# Mutating a nanobody against GroES

A lone tyrosine stands out on this patch of the co-chaperonin GroES, among strands rich in aliphatic side chains, a few charged residues and some flanking loops. The binder designed against it was a 125-residue nanobody (VHH).

Target sequence: MSDQATTLKIKPLGDRILVKREEEASTARGGIILPDTAKKKQDRAEVLALGTGKKDDKGQQLPFEVQVGNIVLIDKYSGQELTVEGEEYVIVQMSEVIAVLQ

Starting nanobody: QVQLQESGGGLVQPGGSLRLSCAASGFTQSIYGMGWFRQAPGKEREFVAASRWSNGSTNYADSVKGRFTISTDNAKNTVYLQMNSLNSGDTAVYYCAAILALVIGPVTVDLVDYWGQGTQVTVSS

In silico complex, binder last:
Amino acid sequence: MSDQATTLKIKPLGDRILVKREEEASTARGGIILPDTAKKKQDRAEVLALGTGKKDDKGQQLPFEVQVGNIVLIDKYSGQELTVEGEEYVIVQMSEVIAVLQ
Amino acid sequence: QVQLQESGGGLVQPGGSLRLSCAASGFTQSIYGMGWFRQAPGKEREFVAASRWSNGSTNYADSVKGRFTISTDNAKNTVYLQMNSLNSGDTAVYYCAAILALVIGPVTVDLVDYWGQGTQVTVSS
């Protein structure tokens, strides 16, 4: 066993962002835990990190349309999943972000 | 060029207080976290405290919880460490640290992107 938990230092590249999906409520009324077959990936996620950015075909920097802390809507199967310390994170491209929720 | 400049170290009696400052300059990338490490003679540099810009959270080593408070002044790109109830075990060189990417998990010396020069804190009667 390692002496400390796994540590990951992450900077997404290009127009990618790192997000964390909101967790599905696992508790029914009365504290009953839902089985895994009833849990579904959420389509809402919090933006945790922005990538290095992307340039248009004229070489100009495209700004991100989201900010760290935004809640975004993404397709529930989009992106590259990453697990750290039992927590899942997702790296998605800006084109895979459907909306910013207010 | 990136620079971190510490100040506020010095000699203090047990039970006393000091406030360290670290001014950051030359950063063109977003800072994700800033904090403090310390190193006593003959020992490894150890984590003291950190503040994460993204959500304002703070984290402290167990040995300083309740005694030290980290804070920031975003307008001046400055991080502070208020050290109260100092004891001889706090004697060390204190280093400012900056991290330019998201870190998930414990912060270790290998993850720090930039270090300050260090400021000596000595607690003696």

All structures and binding effects here were computed, not observed. Numbering runs sequentially along each chain, with no antibody scheme. Every mutation was made in the nanobody, and each mutant was built on the running best and compared with it. The starting design could not be placed on GroES with confidence.

## Leu102→Phe

Predicted binding improved with this CDR3 mutation. The nanobody now had a credible pose, with Phe102 resting against target Leu18, Leu48 and Tyr89 and its backbone hydrogen-bonded to the backbone of target Ile10. A broad aromatic ring plausibly covered this hydrophobic patch better than leucine could, though there were no reliable earlier contacts to compare. Phe102 was carried forward.

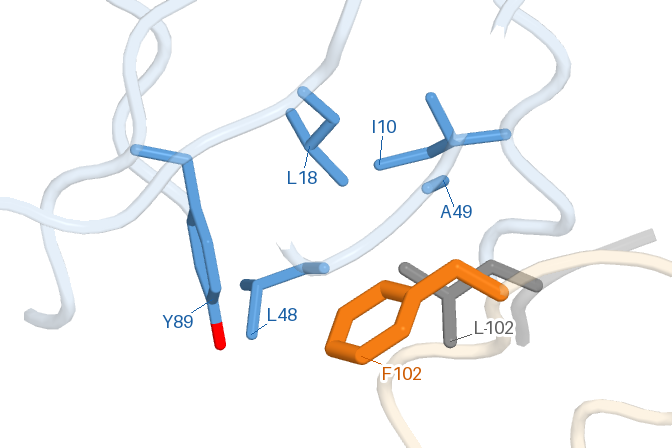
Leu102→Phe near target Ile10, Leu18, Leu48, Ala49 and Tyr89, with the old side chain gray, the new one orange and the target blue. The close-ups each come from a single predicted structure, whose polar contacts are dashed; a bond that most other predictions lack is treated as absent in the text.

## Asp113→Glu

Computed binding went down. In CDR3, Asp113 had formed a salt bridge with target Lys9, which Glu113 only grazed. Nanobody Ala101 also lost its packing on target Lys11, and nanobody Leu111 its backbone hydrogen bond to Lys9. Since the charge was the same, the extra methylene probably put the carboxylate in the wrong place. Asp113 stayed.

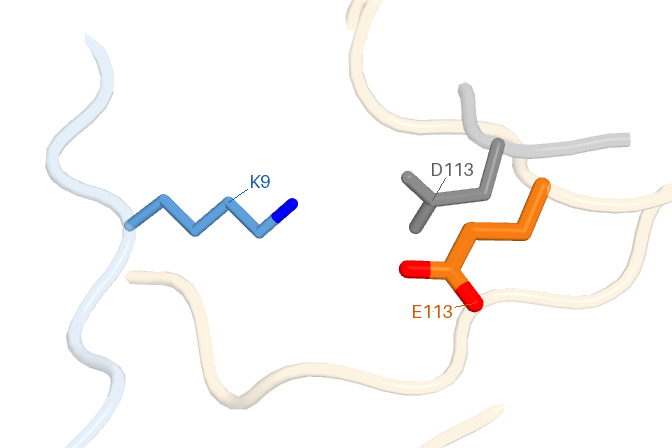
Asp113→Glu beside target Lys9.

## Tyr32→Trp/Asp113→Arg

This pair was predicted to destabilize the complex severely, and no reliable pose remained. Tyr32, in CDR1, had lain against target Ala49 and Val68 and hydrogen-bonded to the backbone of target Leu50. Tryptophan is bulkier and lacks the hydroxyl, while arginine at 113 would replace the salt bridge to target Lys9 with like charges. Either could have been responsible, and both were dropped.

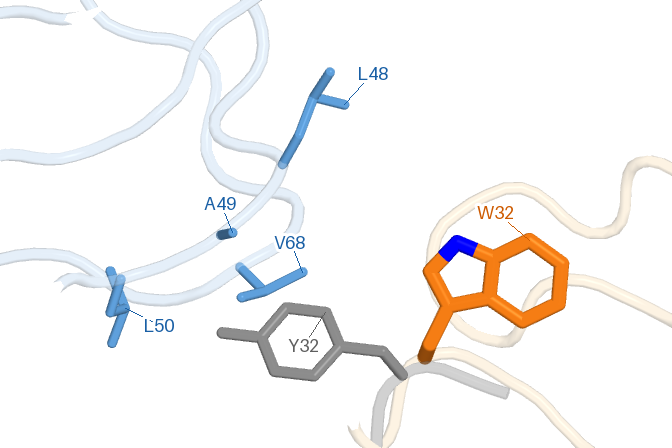
Tyr32→Trp with target Leu48, Ala49, Leu50 and Val68.

## Tyr32→Phe

Predicted binding was sharply reduced, again leaving the nanobody without a trustworthy placement. Phenylalanine keeps the ring that had met target Ala49 and Val68 but lacks the hydroxyl. That suggests the hydrogen bond to the target's Leu50 backbone mattered in this version of CDR1.

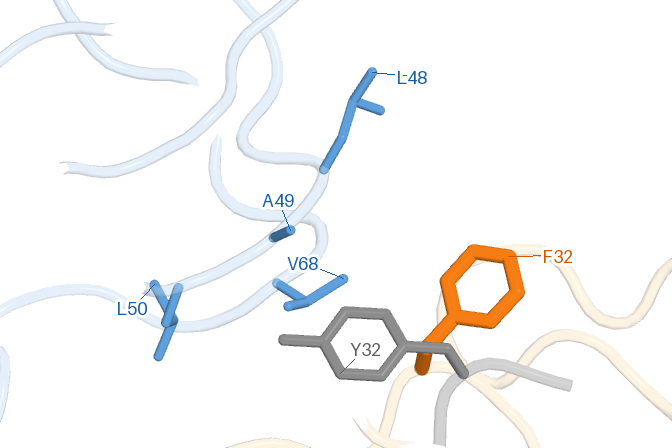
Tyr32→Phe with target Leu48, Ala49, Leu50 and Val68.

## Tyr32→Ile

Isoleucine was expected to hurt binding. It still touched target Ala49 and Val68 but made no hydrogen bond to Leu50. CDR3 loosened too: Val103 and Ile104 came off target Lys9 and Ile10, respectively, and Leu111 lost its backbone bond to Lys9. Hydrophobic contact alone apparently did not replace tyrosine here, although the contacts do not explain why isoleucine fared better than phenylalanine. Tyr32 was retained.

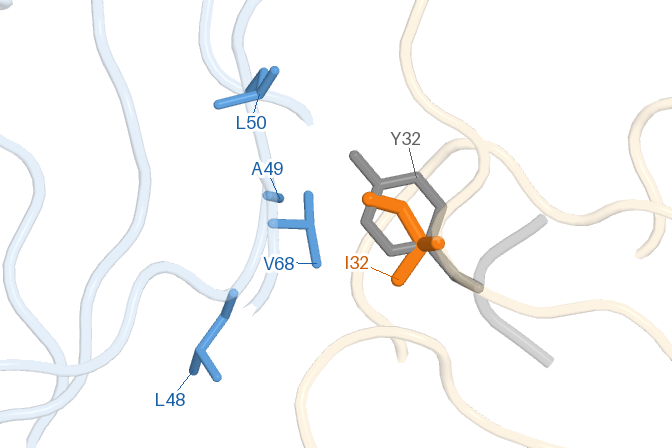
Tyr32→Ile with target Leu48, Ala49, Leu50 and Val68.

## Thr28→Ile

Computed binding went up. Neither threonine nor isoleucine at this CDR1 position touched the target consistently, but the surrounding contacts shifted. Nanobody Gln29 gained packing on target Leu50 and hydrogen bonds to the backbones of target Phe64 and Val66. Meanwhile, Tyr32 gave up its contact with target Ala49 and its bond to Leu50, and nanobody Val103 left target Lys9.

The benefit was probably indirect, through a change in how CDR1 sat. Ile28 joined Phe102 in the running best.

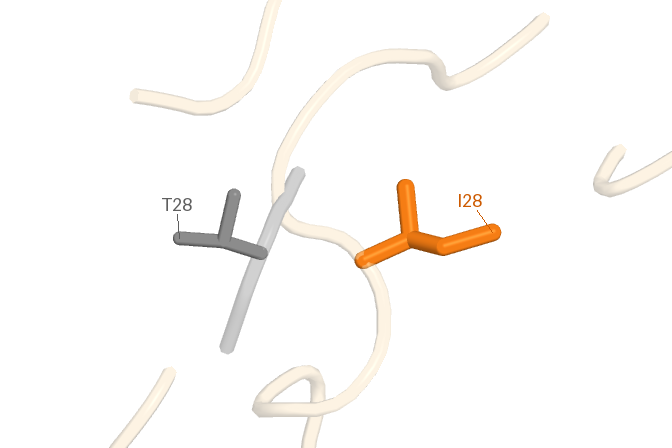
Thr28→Ile, with the old binder laid onto the new pose and no target residue near enough to draw.

## Leu100→Tyr

A large drop in predicted binding followed this CDR3 mutation. The backbone of Leu100 had hydrogen-bonded to target Lys11, whereas Tyr100 only brushed Lys11 and Ala49. Nanobody Ala101 lost its packing on Lys11, and Leu111 its backbone bond to target Lys9. The larger ring may have displaced the loop, showing how a side chain can affect even backbone contacts. Leu100 was kept.

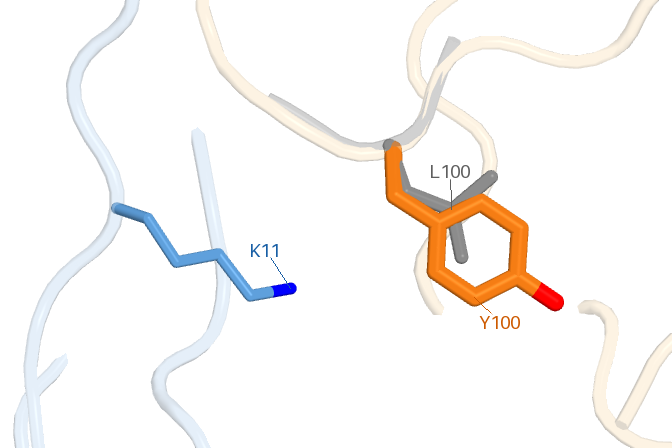
Leu100→Tyr beside target Lys11.

## Ser30→Ile/Ile104→Leu

Together these were predicted to destabilize the complex. In CDR1, Ile30 kept serine's contact with target Leu50 and added Phe64. In CDR3, Leu104 preserved the backbone pairing with target Leu8 and the packing on Leu8 and Val84, but no longer reached Tyr89.

Elsewhere, nanobody Gln29 lost its backbone bond with target Val68, and Arg52 in CDR2 lost its salt bridge with target Glu46. Extra bulk at 30 or altered branching at 104 could have caused this, and neither mutation was kept.

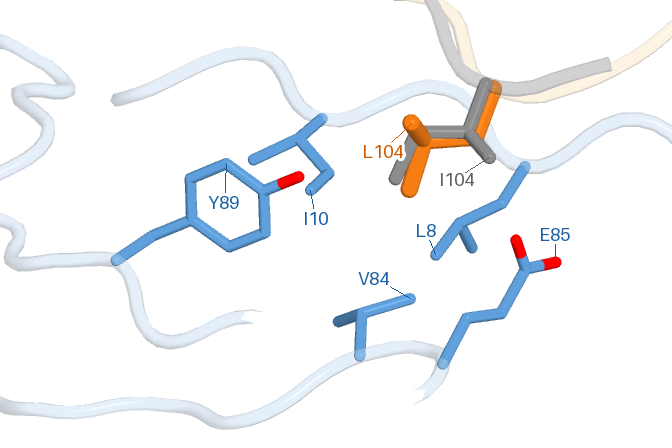
Ile104→Leu among target Leu8, Ile10, Val84, Glu85 and Tyr89.

## Ile104→Phe

Computed binding fell steeply. Phe104 nevertheless kept isoleucine's backbone bond with target Leu8 and its packing on Leu8, Val84 and Tyr89, and even added Ile10. The contacts do not account for the loss. Isoleucine's compact, beta-branched shape may simply have suited this strand-like stretch, and it remained in place.

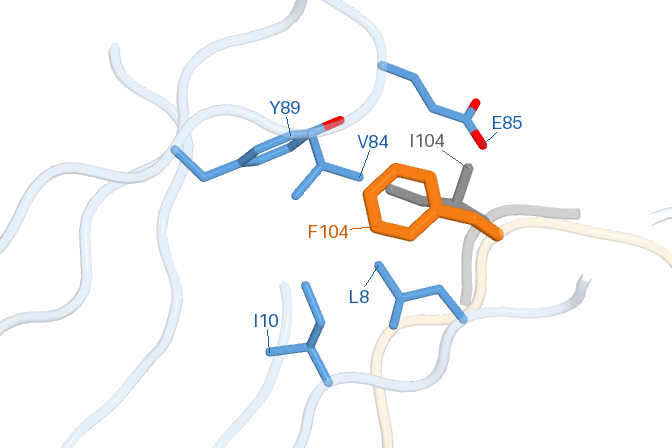
Ile104→Phe among target Leu8, Ile10, Val84, Glu85 and Tyr89.

## Gln29→Leu

Leucine at this CDR1 position was expected to hurt badly. Gln29 had nestled against target Leu50, Phe64 and Gln67, hydrogen-bonded to the backbones of Phe64 and Val66, and paired its own backbone with Val68. Leu29 retained only the contact with Gln67. An amide can satisfy exposed backbone groups in a loop while a hydrocarbon cannot, which likely explains the loss. Gln29 stayed.

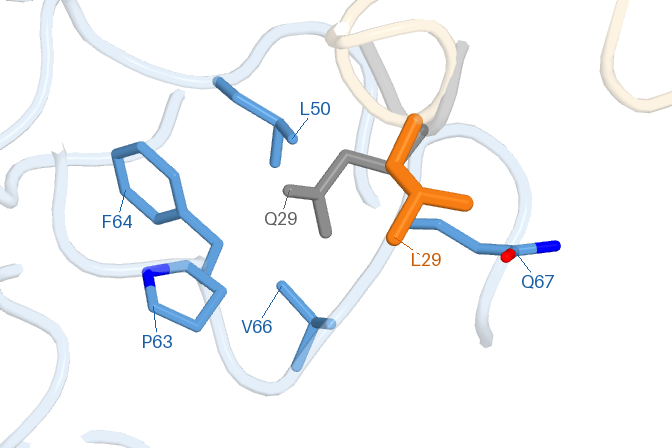
Gln29→Leu with target Leu50, Pro63, Phe64, Val66 and Gln67.

## Tyr32→Arg

Predicted binding was greatly reduced. Tyr32 by now only skimmed target Leu48 and Val68, yet with arginine there the pose became unreliable. A long, charged side chain was probably hard to accommodate beside these nonpolar residues, and the mutant was discarded.

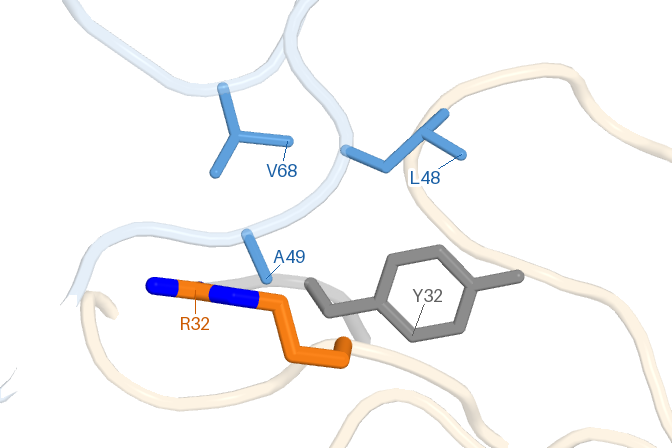
Tyr32→Arg near target Leu48, Ala49 and Val68.

## Phe27→Tyr

Predicted binding was essentially unchanged. Phe27, in CDR1, had rested on target Pro63, while Tyr27 made only glancing contact with target Leu50 and Phe64. The position seemed to tolerate a hydroxyl without profiting from it, so the running best kept Phe27.

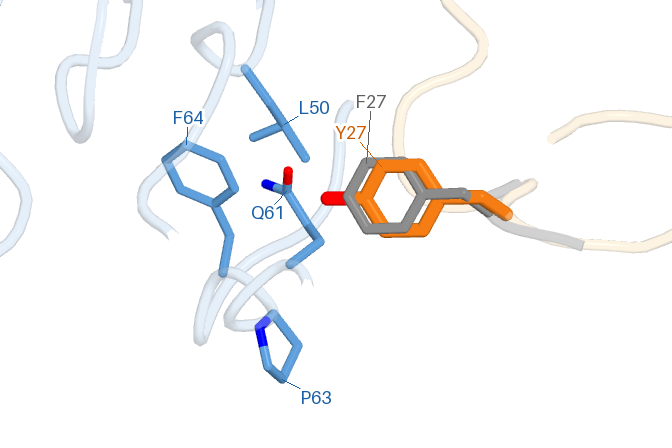
Phe27→Tyr near target Leu50, Gln61, Pro63 and Phe64.

## Ser30→Gly/Leu111→Phe

This pair was predicted to stabilize the complex substantially. Ser30 had packed against target Leu50, whereas Gly30 only lightly touched Leu50 and Val68. In CDR3, Phe111 kept leucine's packing on target Thr7 and Lys9 and its backbone bond to Lys9, and also reached Leu8. Nanobody Pro106 lost a backbone bond to Thr7.

Glycine may have given CDR1 room to settle, and the ring may have covered the target strand more fully. Neither mutation was tested alone, so the credit cannot be divided. Both were carried forward.

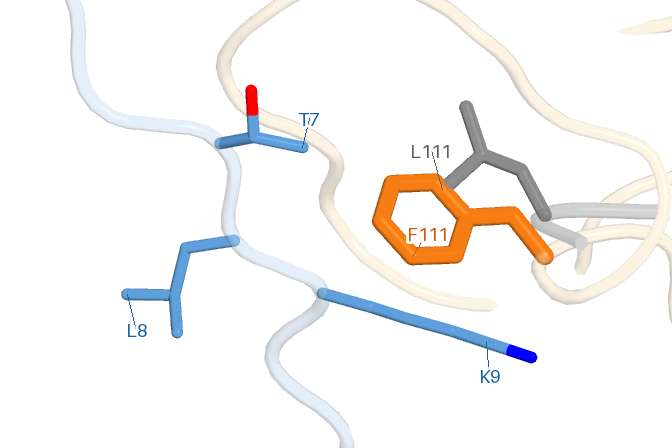
Leu111→Phe against target Thr7, Leu8 and Lys9.

## Tyr32→Val

Computed binding stayed about level. Val32 packed against target Ala49, replacing tyrosine's faint contacts with Leu48 and Val68. Nanobody Arg52 lost its salt bridge to target Glu46, and Phe111 its contact with target Leu8. Tyrosine's bond to Leu50 had disappeared with Thr28→Ile, which may be why a small hydrophobic residue was acceptable now when isoleucine had not been earlier. With no gain, Tyr32 stayed.

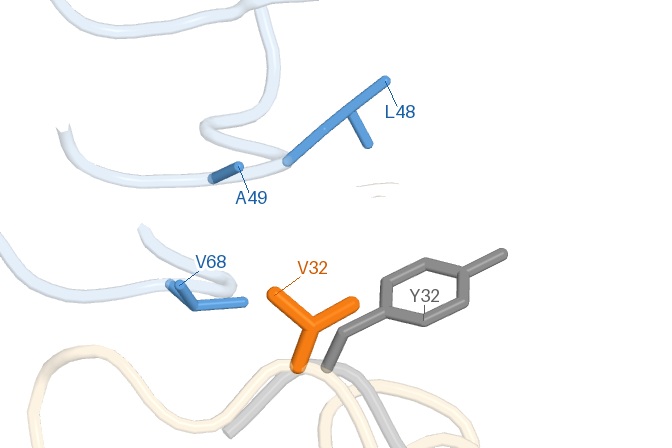
Tyr32→Val near target Leu48, Ala49 and Val68.

## Pro106→Arg

This CDR3 mutation was expected to make little difference to binding. Proline and arginine both made only marginal contact with target Thr7. Tolerance of such different side chains suggests a position on the fringe of the interface. Pro106 was retained.

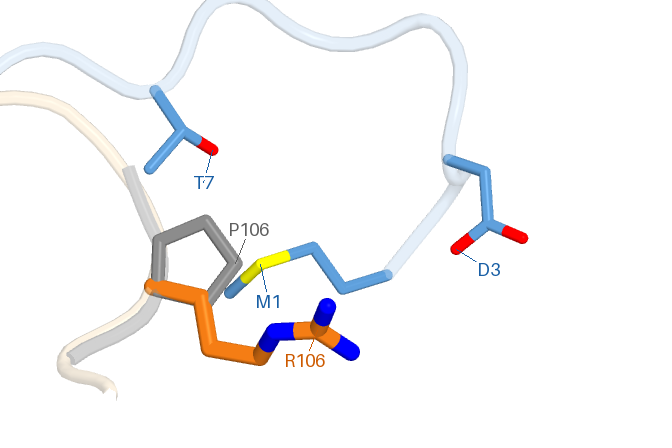
Pro106→Arg near target Met1, Asp3 and Thr7.

## Ile31→Phe

Predicted binding was reduced. Both the old and the new CDR1 side chain scarcely reached target Val68, so the contacts offer no explanation. An effect on the loop's own shape is possible. Ile31 was kept.

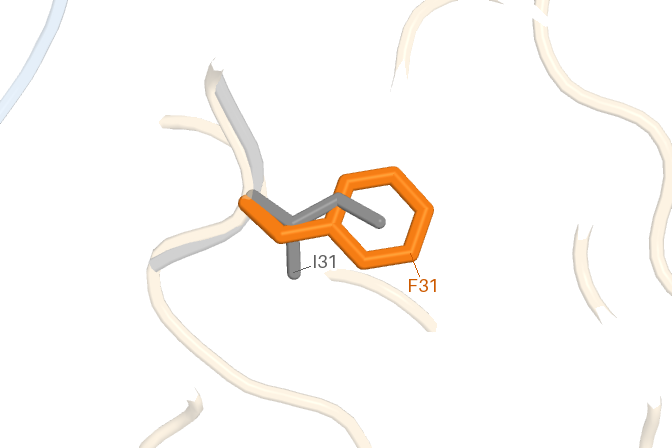
Ile31→Phe, with no target residue within drawing range.

## Tyr32→Arg alongside Gly30 and Phe111

Computed binding dropped heavily in this background too. In place of tyrosine's light contacts, Arg32 hydrogen-bonded to the backbone of target Leu48 and packed on Val68, and nanobody Pro106 picked up target Ala5. However, Arg52 lost its salt bridge to target Glu46, Leu100 its backbone bond to target Lys11, and Phe102 its packing on target Ile10. Accommodating arginine seems to have cost more elsewhere than it gained locally, and it was rejected.

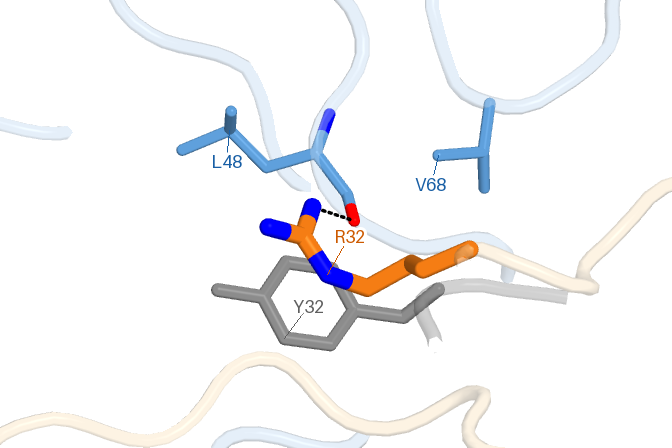
Tyr32→Arg beside target Leu48 and Val68.

## Gly30→Lys

Lysine was predicted to destabilize the complex greatly. Gly30 had sat just within reach of target Leu50 and Val68, and with Lys30 no dependable pose was found. A long, charged side chain probably had too little room against this nonpolar surface. Gly30 stayed.

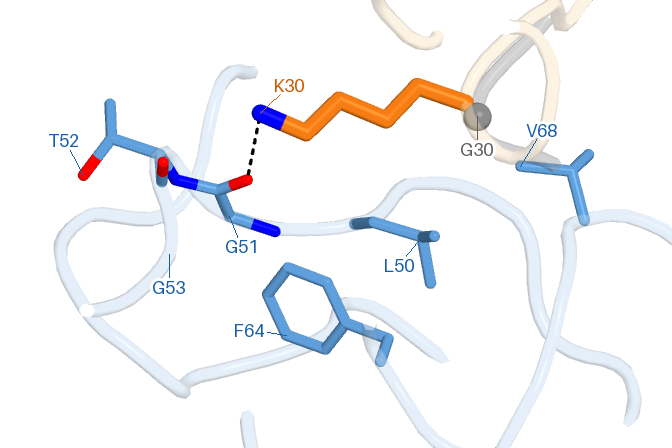
Gly30→Lys near target Leu50, Gly51, Thr52, Gly53, Phe64 and Val68.

## The overall best design

The best design carried Thr28→Ile/Ser30→Gly/Leu102→Phe/Leu111→Phe. Its predicted binding was far better than that of the starting nanobody, and its interface was modelled with confidence.

Final nanobody: QVQLQESGGGLVQPGGSLRLSCAASGFIQGIYGMGWFRQAPGKEREFVAASRWSNGSTNYADSVKGRFTISTDNAKNTVYLQMNSLNSGDTAVYYCAAILAFVIGPVTVDFVDYWGQGTQVTVSS

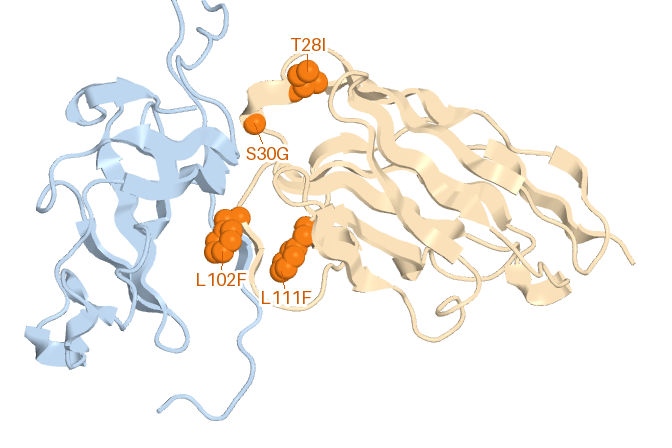
The whole final complex, with GroES pale blue, the nanobody pale orange and side chains that differ from the start as orange spheres.

## What this target wants from a binder

The predictions favored a CDR3 that ran along target Leu8 to Lys11, held by backbone hydrogen bonds from nanobody positions 100, 102, 104 and 111. They favored phenylalanine at 102, against target Ile10, Leu18, Leu48 and Tyr89, and isoleucine at 104, against Val84 and Tyr89. Leucine was preferred to tyrosine at 100, and the short carboxylate of Asp113 suited target Lys9. Nanobody Ala101 on target Lys9 and Lys11, and Arg52 paired with target Glu46, also featured, though neither was mutated.

In CDR1, the predictions favored the amide of Gln29 against the target backbone around Phe64 to Val68, supported indirectly by Ile28. Phe27 lay on target Phe64 in the final model, and Gly30 was favored in combination with Phe111. Position 32 depended on context: tyrosine was preferred while it bonded to target Leu50, and valine did about as well later.

The mutations to avoid, by these predictions, were long, positively charged residues at 30 or 32, aromatic replacements at 31, 100 or 104, loss of the amide at 29 and a longer acid at 113. Extra contacts at a mutated residue did not by themselves improve predicted binding.